Student: The target is small ribosomal subunit protein uS9c from Bryopsidineae: MLSKIGRRKTAIANVLIYEGNGEIVINDLDLETYMQYNPFCIHLINKPFSILGLEGKYRTIIKVSGGGLVGQAEASLLAVARVLEKLNPSYRLILKNKGYLTQNAREKERRKYGLKKARKAPQFSKR

The starting nanobody, numbered sequentially along its chain, is: QVQLQESGGGLVQAGGSLRLSCAASGNPEDTRSIGWYRQAPGKEREFVAAIASSGYTIYADSVKGRFTISRDNAKNTVYLQMNSLKPEDTAVYYCASRGRKYWGQGTQVTVSS

In silico complex, binder last:
């Protein structure tokens, strides 16, 4: 039972994964219902499992807040990938090559004493 | 293994209200989230609202502010209170569980002008 956090713009996803039947639950709703049948968002969250051949093997619990549906799906994708990498380090190369272990935001906008360069510029209505 | 039974449909004039019920039975894991969908003649089935056993709710934009979904976990029954009904709300309303894996038979709602 492993958990990780993913962030995308103002969206935050906390993901917990353990052995199960492949069900994905977001904020206590099934994936498709939560994402209002948006095929892009549903596909994003399923992709790490499908490229690793893990359909049906895990139960995934996701808690999301902030941002819009697309941002929440991207934050969830990142968090899922991080949990899967920790679960089995051999998945890392595949997940990294697909870009699932990195945020799309280029610059780390974190304020960290001594390292600096944390900046949280609001992004309007975007992706 | 899951059974869903809708009730409460009928004919109502525009501006009126109806309350639909969806009685669910079966494995609790399969009825954790229950949603309402509707299908007008000649159109695809579309999402209306959903509620989790925790009480978390979501609504389609077209019904926000007019429809309210609620749940009685003791009876495993989900309700859809439909206010300010419009002719465009005319459809067969279905309840479904577990990502649309299980469906009821539907109840007709007709809104006349």
């Amino acid at each position: 039972m492993l958990s990780k956090i993913g962030r995308r713009k103002t969206a935050i996803a906390n993901v917990l994964i353990y052995e199960g039947n492949g069900e994905i639950v977001i904020n206590d709703l099934d994936l498709e219902t939560y994402m209002q049948y948006n095929p892009f968002c549903i596909h994003l969250i399923n992709k790490p499992f499908s490229i690793l051949g893990l359909e049906g093997k895990y139960r995934t619990i996701i808690k999301v807040s902030g941002g819009g549906l697309v941002g929440q799906a991207e934050a969830s994708l990142l968090a899922v990938a991080r949990v899967l990498e920790k679960l089995n380090p051999s998945y890392r190369l595949i997940l990294k090559n697909k870009g699932y272990l990195t945020q799309n935001a280029r610059e780390k906008e974190r304020r960290k004493y001594g390292l600096k360069k944390a900046r949280k510029a609001p992004q309007f209505s975007k992706r | 293994q899951v059974q869903l039974q809708e009730s409460g449909g009928g004919l109502v004039q525009a501006g009126g209200s109806l309350r639909l019920s969806c009685a669910a039975s079966g494995n609790p894991e399969d009825t954790r989230s229950i949603g309402w969908y509707r299908q007008a003649p000649g159109k695809e089935r579309e999402f209306v609202a959903a509620i989790a056993s925790s009480g978390y709710t979501i609504y389609a934009d077209s019904v926000k502010g007019r429809f309210t979904i609620s749940r009685d976990n003791a009876k495993n029954t989900v309700y859809l209170q439909m206010n300010s009904l419009k002719p465009e709300d005319t459809a067969v309303y279905y309840c479904a569980s577990r990502g649309r894996k299980y469906w009821g038979q539907g109840t007709q709602v007709t809104v006349s002008s």

Tutor: Every structure and every verdict on binding here is a prediction from a modeled interface, not a measurement.

Student: What does the nanobody's glycine 99 to leucine do?

Tutor: The calculation strongly favors it, making it the running best. In CDR3, Gly99 offers only a backbone hydrogen bond to target Asp30, whereas leucine lays a side chain against that residue. The added contact may help, as may a new salt bridge from binder Arg98 to target Glu23, despite some lost contacts elsewhere.

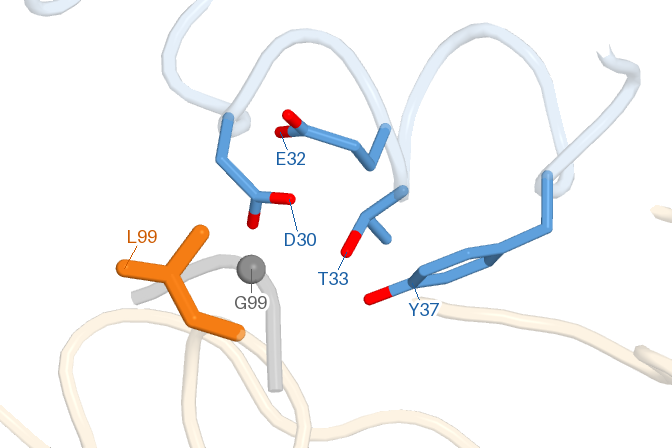
Glycine 99 to leucine near target Asp30, Glu32, Thr33 and Tyr37, with the old side chain gray, the new orange and the target blue. Each close-up shows one of several predicted models, with close polar atoms joined by dashes; only those that persist from model to model count as bonds in the text.

Student: And tyrosine 56 to arginine, in CDR2?

Tutor: It is strongly disfavored, and no reliable bound arrangement emerges. Tyr56 rests against target Asn27, Leu29 and Tyr34 and hydrogen-bonds to Asn27. A flexible, charged chain probably cannot replace a ring on this partly hydrophobic patch.

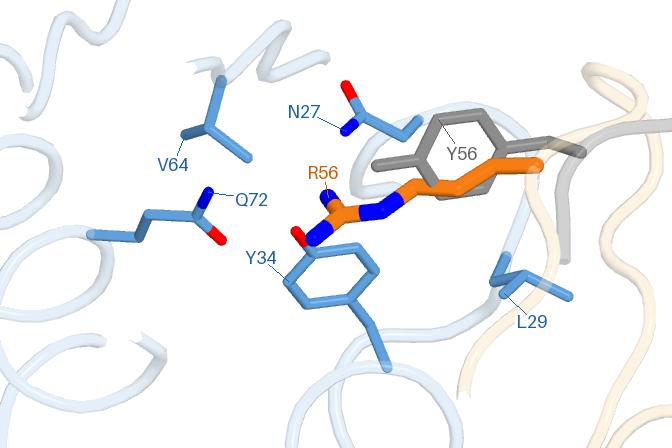
Tyrosine 56 to arginine, overlaid on the earlier pose near target Asn27, Leu29 and Tyr34.

Student: What about tyrosine 59 to threonine?

Tutor: This mutation is favored and joins Leu99 in the running best. Tyr59, in CDR2, makes a backbone hydrogen bond to target Gln36, which threonine only grazes. The contacts do not explain the gain.

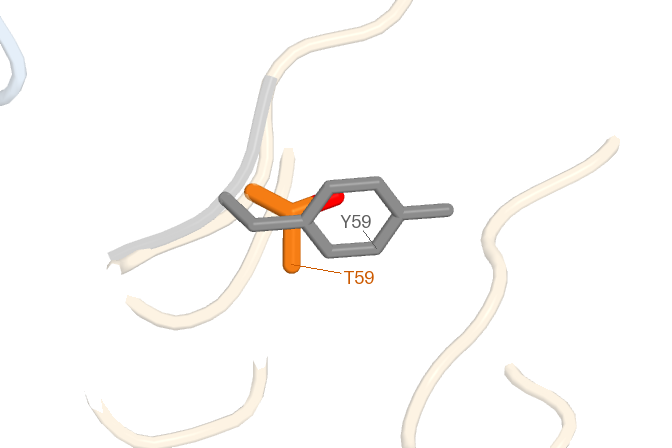
Tyrosine 59 to threonine, with no target residue near enough to draw.

Student: How does arginine 98 to lysine fare?

Tutor: The calculation strongly disfavors it. Arg98, in CDR3, forms salt bridges with target Glu23 and Asp30, while the lysine variant has no dependable placement. Charge alone seems insufficient; arginine's broad, multi-pronged tip may matter.

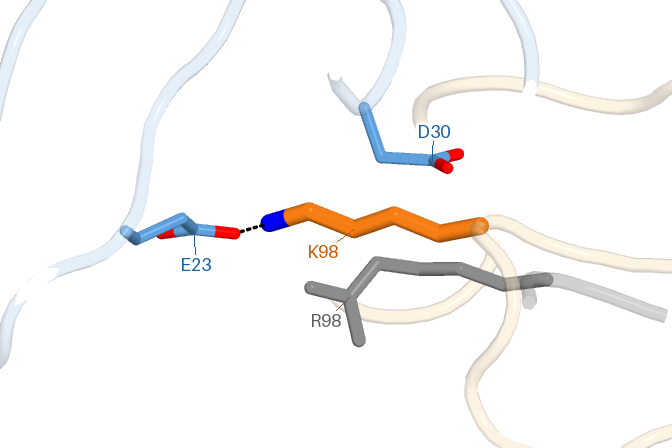
Arginine 98 to lysine, with target Glu23 and Asp30.

Student: What happens with serine 33 to glycine, in CDR1?

Tutor: That is heavily disfavored. Serine brushes target Leu29 and Asp30, and glycine brushes Asp28 and Leu29. But the pose shifts, and binder Arg32 loses its salt bridges to target Glu23 and Asp30. Glycine may loosen the loop that positions it.

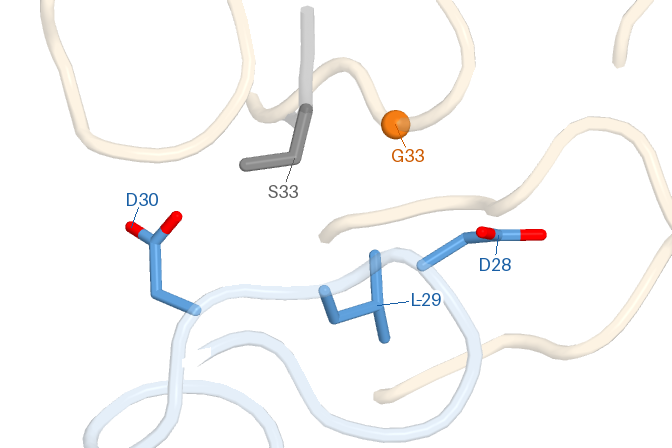
Serine 33 to glycine, with target Asp28, Leu29 and Asp30.

Student: And its neighbor, arginine 32 to histidine?

Tutor: The calculation comes out strongly against it. Both of Arg32's salt bridges vanish, histidine finds no lasting partner, and binder Arg98 lets go of target Asp30. A shorter, mostly neutral side chain probably serves these acids poorly.

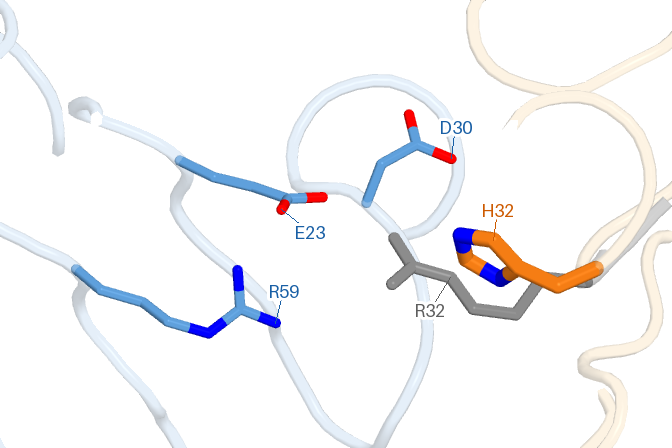
Arginine 32 to histidine, with target Glu23, Asp30 and Arg59.

Student: What does leucine 99 to phenylalanine do?

Tutor: It is favored, so the running best now carries Phe99 and Thr59. Leucine touches target Asp30 and Glu32. In a shifted pose, phenylalanine covers target Glu23, Ile24, Val25 and Asp30, with a backbone hydrogen bond to Asp30. Binder Arg32 loses its salt bridges, while binder Glu29 gains one to target Arg59. The ring's reach onto a hydrophobic strand plausibly drives the gain.

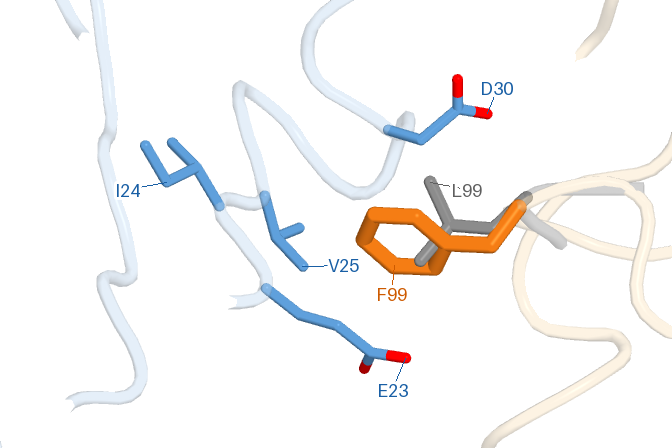
Leucine 99 to phenylalanine, shown in the new pose with target Glu23, Ile24, Val25 and Asp30.

Student: How about serine 53 to aspartate, in CDR2?

Tutor: The calculation disfavors it. Serine lightly touches target Asp28, while aspartate holds no consistent contact, and binder Arg98 leaves target Val25. Repulsion between the two aspartates is a possible cause.

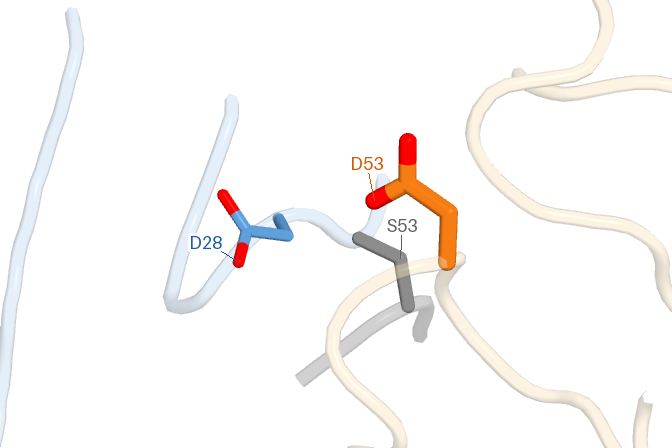
Serine 53 to aspartate, with target Asp28.

Student: And phenylalanine 99 to arginine?

Tutor: This is disfavored. Arginine stays against target Asp30 and forms a salt bridge with Glu32, but gives up Glu23, Ile24 and Val25. The new charge pair apparently does not repay the lost packing.

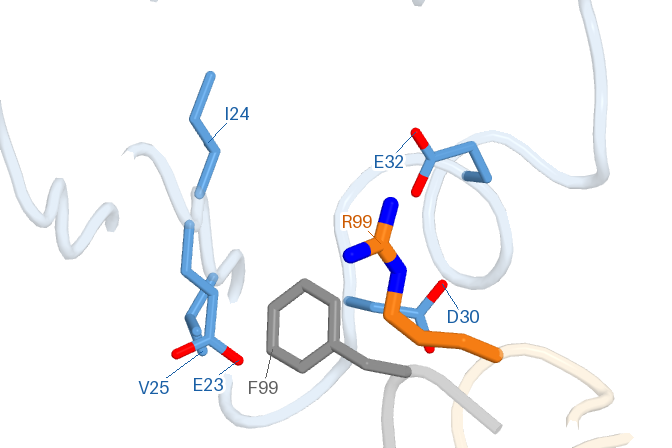
Phenylalanine 99 to arginine, with target Glu23, Ile24, Val25, Asp30 and Glu32.

Student: What comes of threonine 31 to isoleucine?

Tutor: The calculation is about neutral, so Thr31 stays. Neither side chain at this CDR1 position keeps contact with the target. Binder Tyr37 and Arg100 newly touch target Phe124, without evident benefit.

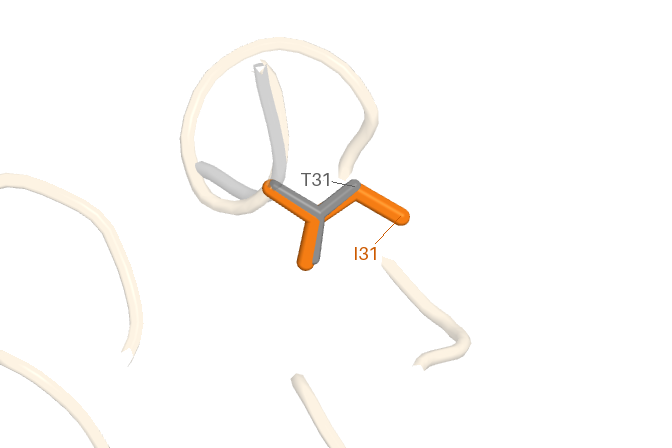
Threonine 31 to isoleucine, with no target residue near enough to draw.

Student: What if the mutation is phenylalanine 99 to glycine?

Tutor: It is strongly disfavored, with no trustworthy model of the complex. Glycine has nothing to lay across target Glu23, Ile24, Val25 and Asp30, which suggests the ring is an anchor.

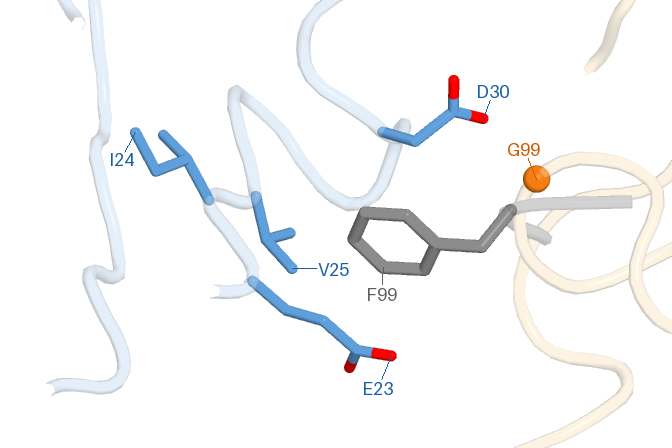
Phenylalanine 99 to glycine, overlaid on the earlier pose near target Glu23, Ile24, Val25 and Asp30.

Student: And phenylalanine 99 to asparagine?

Tutor: The calculation disfavors that by a wide margin. Of the ring's partners, asparagine keeps only target Asp30, and binder Arg98 loses target Val25 and Asp28. A small polar group seems unable to hold CDR3 against the strand.

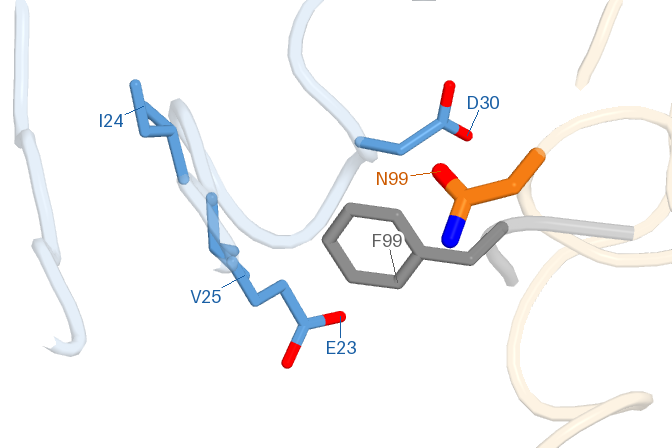
Phenylalanine 99 to asparagine, with target Glu23, Ile24, Val25 and Asp30.

Student: How does arginine 98 to asparagine do?

Tutor: It is strongly disfavored. In the running best, Arg98 lies along target Val25, Leu29 and Asp30 and hydrogen-bonds to the backbone of Asp28, despite the like charge of target Arg59 nearby. Asparagine, probably too short, only skims Asp30.

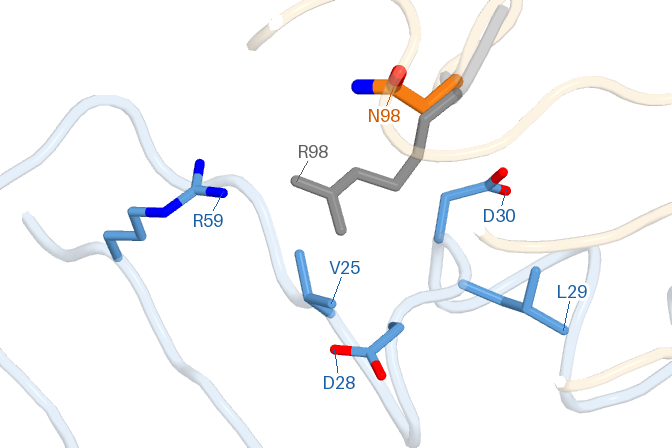
Arginine 98 to asparagine, with target Val25, Asp28, Leu29, Asp30 and Arg59.

Student: What about phenylalanine 99 to tyrosine?

Tutor: The calculation heavily disfavors it. Tyrosine hydrogen-bonds to target Glu23 and still touches Asp30, but the pose shifts and the contacts with Ile24 and Val25 disappear. Binder Glu29 also loses its salt bridge. The hydroxyl may draw the ring away from its hydrophobic seat.

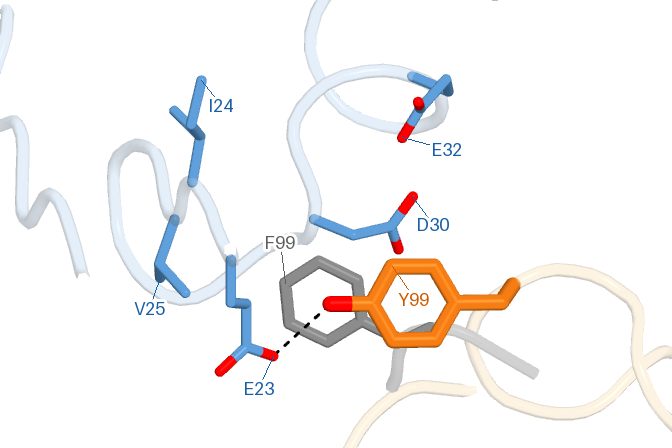
Phenylalanine 99 to tyrosine, with target Glu23, Ile24, Val25, Asp30 and Glu32.

Student: And arginine 98 to isoleucine?

Tutor: This mutation is disfavored. Isoleucine keeps the packing against target Val25, Leu29 and Asp30 but cannot hydrogen-bond to the Asp28 backbone, and binder Phe99 loses its bond to Asp30. Packing appears to be only part of arginine's job.

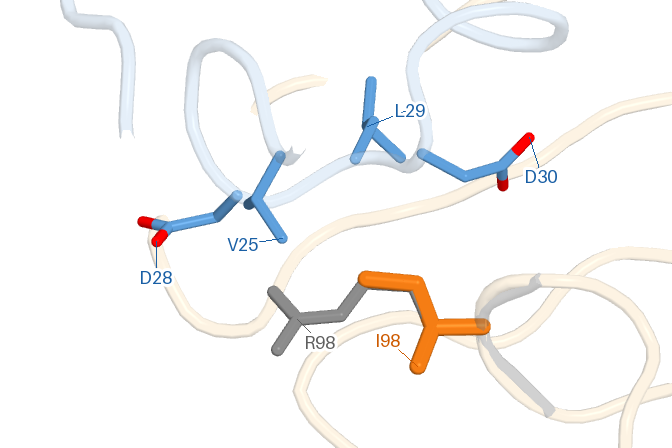
Arginine 98 to isoleucine, with target Val25, Asp28, Leu29 and Asp30.

Student: How does arginine 98 to histidine compare?

Tutor: It too is disfavored by the calculation. Histidine touches only target Leu29, and the backbone bond from binder Phe99 again goes. The ring probably lacks arginine's reach.

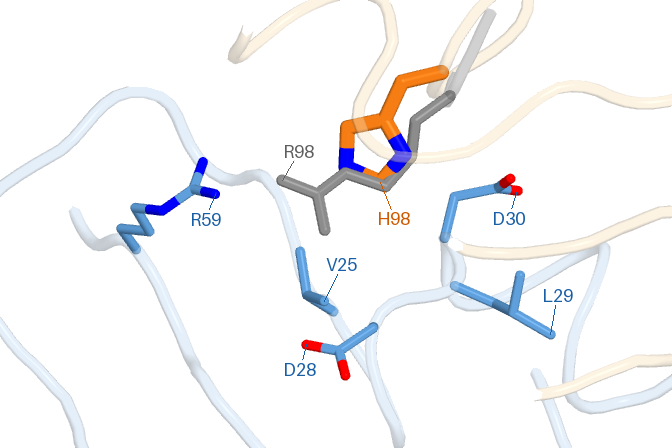
Arginine 98 to histidine, with target Val25, Asp28, Leu29, Asp30 and Arg59.

Student: What does arginine 100 to tryptophan do, in CDR3?

Tutor: It is strongly disfavored and yields no credible docking. Arg100 forms salt bridges with target Asp30 and Glu32 and hydrogen bonds with target Thr33 and Tyr37. A bulky, neutral ring is unlikely to sustain that network.

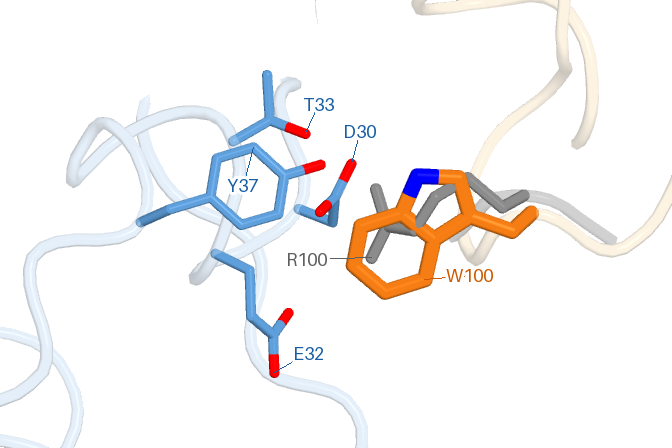
Arginine 100 to tryptophan, overlaid on the earlier pose near target Asp30, Glu32, Thr33 and Tyr37.

Student: And lysine 101 to arginine, next along the loop?

Tutor: The calculation disfavors it. Both side chains form a salt bridge with target Glu23, so the contacts leave the difference unexplained.

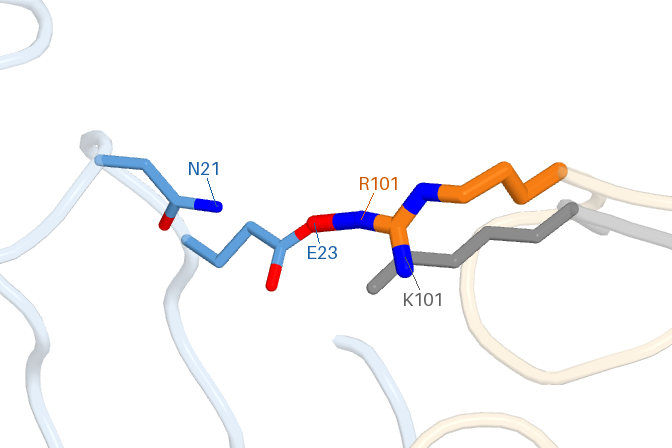
Lysine 101 to arginine, with target Asn21 and Glu23.

Student: What about arginine 32 to lysine?

Tutor: It is neither favored nor disfavored, and Arg32 stays. Arginine now merely leans on target Asp28, which lysine grazes. With its salt bridges already gone in this pose, there may be little to lose.

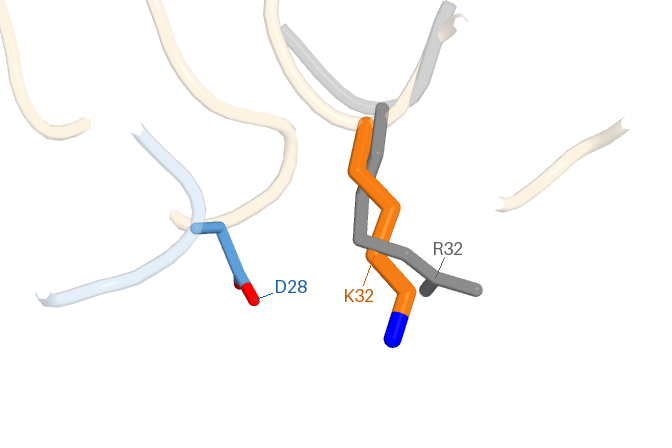
Arginine 32 to lysine, with target Asp28.

Student: Which design comes out best overall?

Tutor: The one with glycine 99 to phenylalanine, reached through leucine, and tyrosine 59 to threonine. It is strongly favored over the start, and its interface is predicted with confidence: QVQLQESGGGLVQAGGSLRLSCAASGNPEDTRSIGWYRQAPGKEREFVAAIASSGYTITADSVKGRFTISRDNAKNTVYLQMNSLKPEDTAVYYCASRFRKYWGQGTQVTVSS

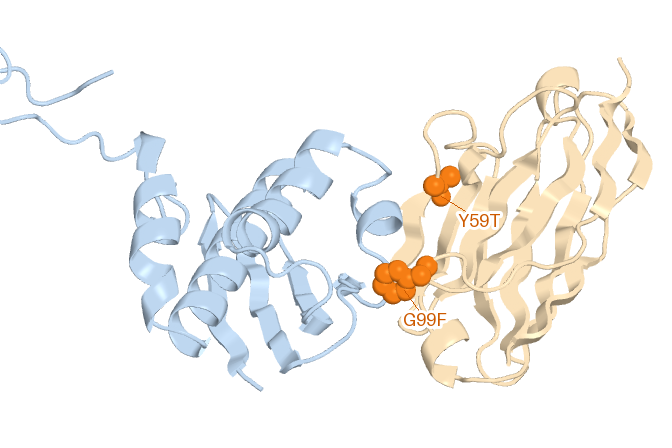
The final complex, with the target pale blue, the binder pale orange and the changed side chains as orange spheres.

Student: So what does this target want from a binder?

Tutor: The predictions favor a CDR3 that combines hydrophobic packing with positive charge. Phenylalanine at binder position 99 covers target Ile24 and Val25. Arginine at 98 both packs and hydrogen-bonds, arginine at 100 pairs with target Asp30 and Glu32, and lysine at 101 pairs with target Glu23. Outside that loop, they favor keeping Tyr56 against target Leu29 and Tyr34, keeping Ser33, and having threonine at 59.

They disfavor glycine or polar side chains at 99, even tyrosine, and every replacement tried at 98. They also argue against arginine at 56, tryptophan at 100, and aspartate at 53 beside target Asp28. Preserving charge is no guarantee: swapping arginine and lysine is disfavored at both 98 and 101.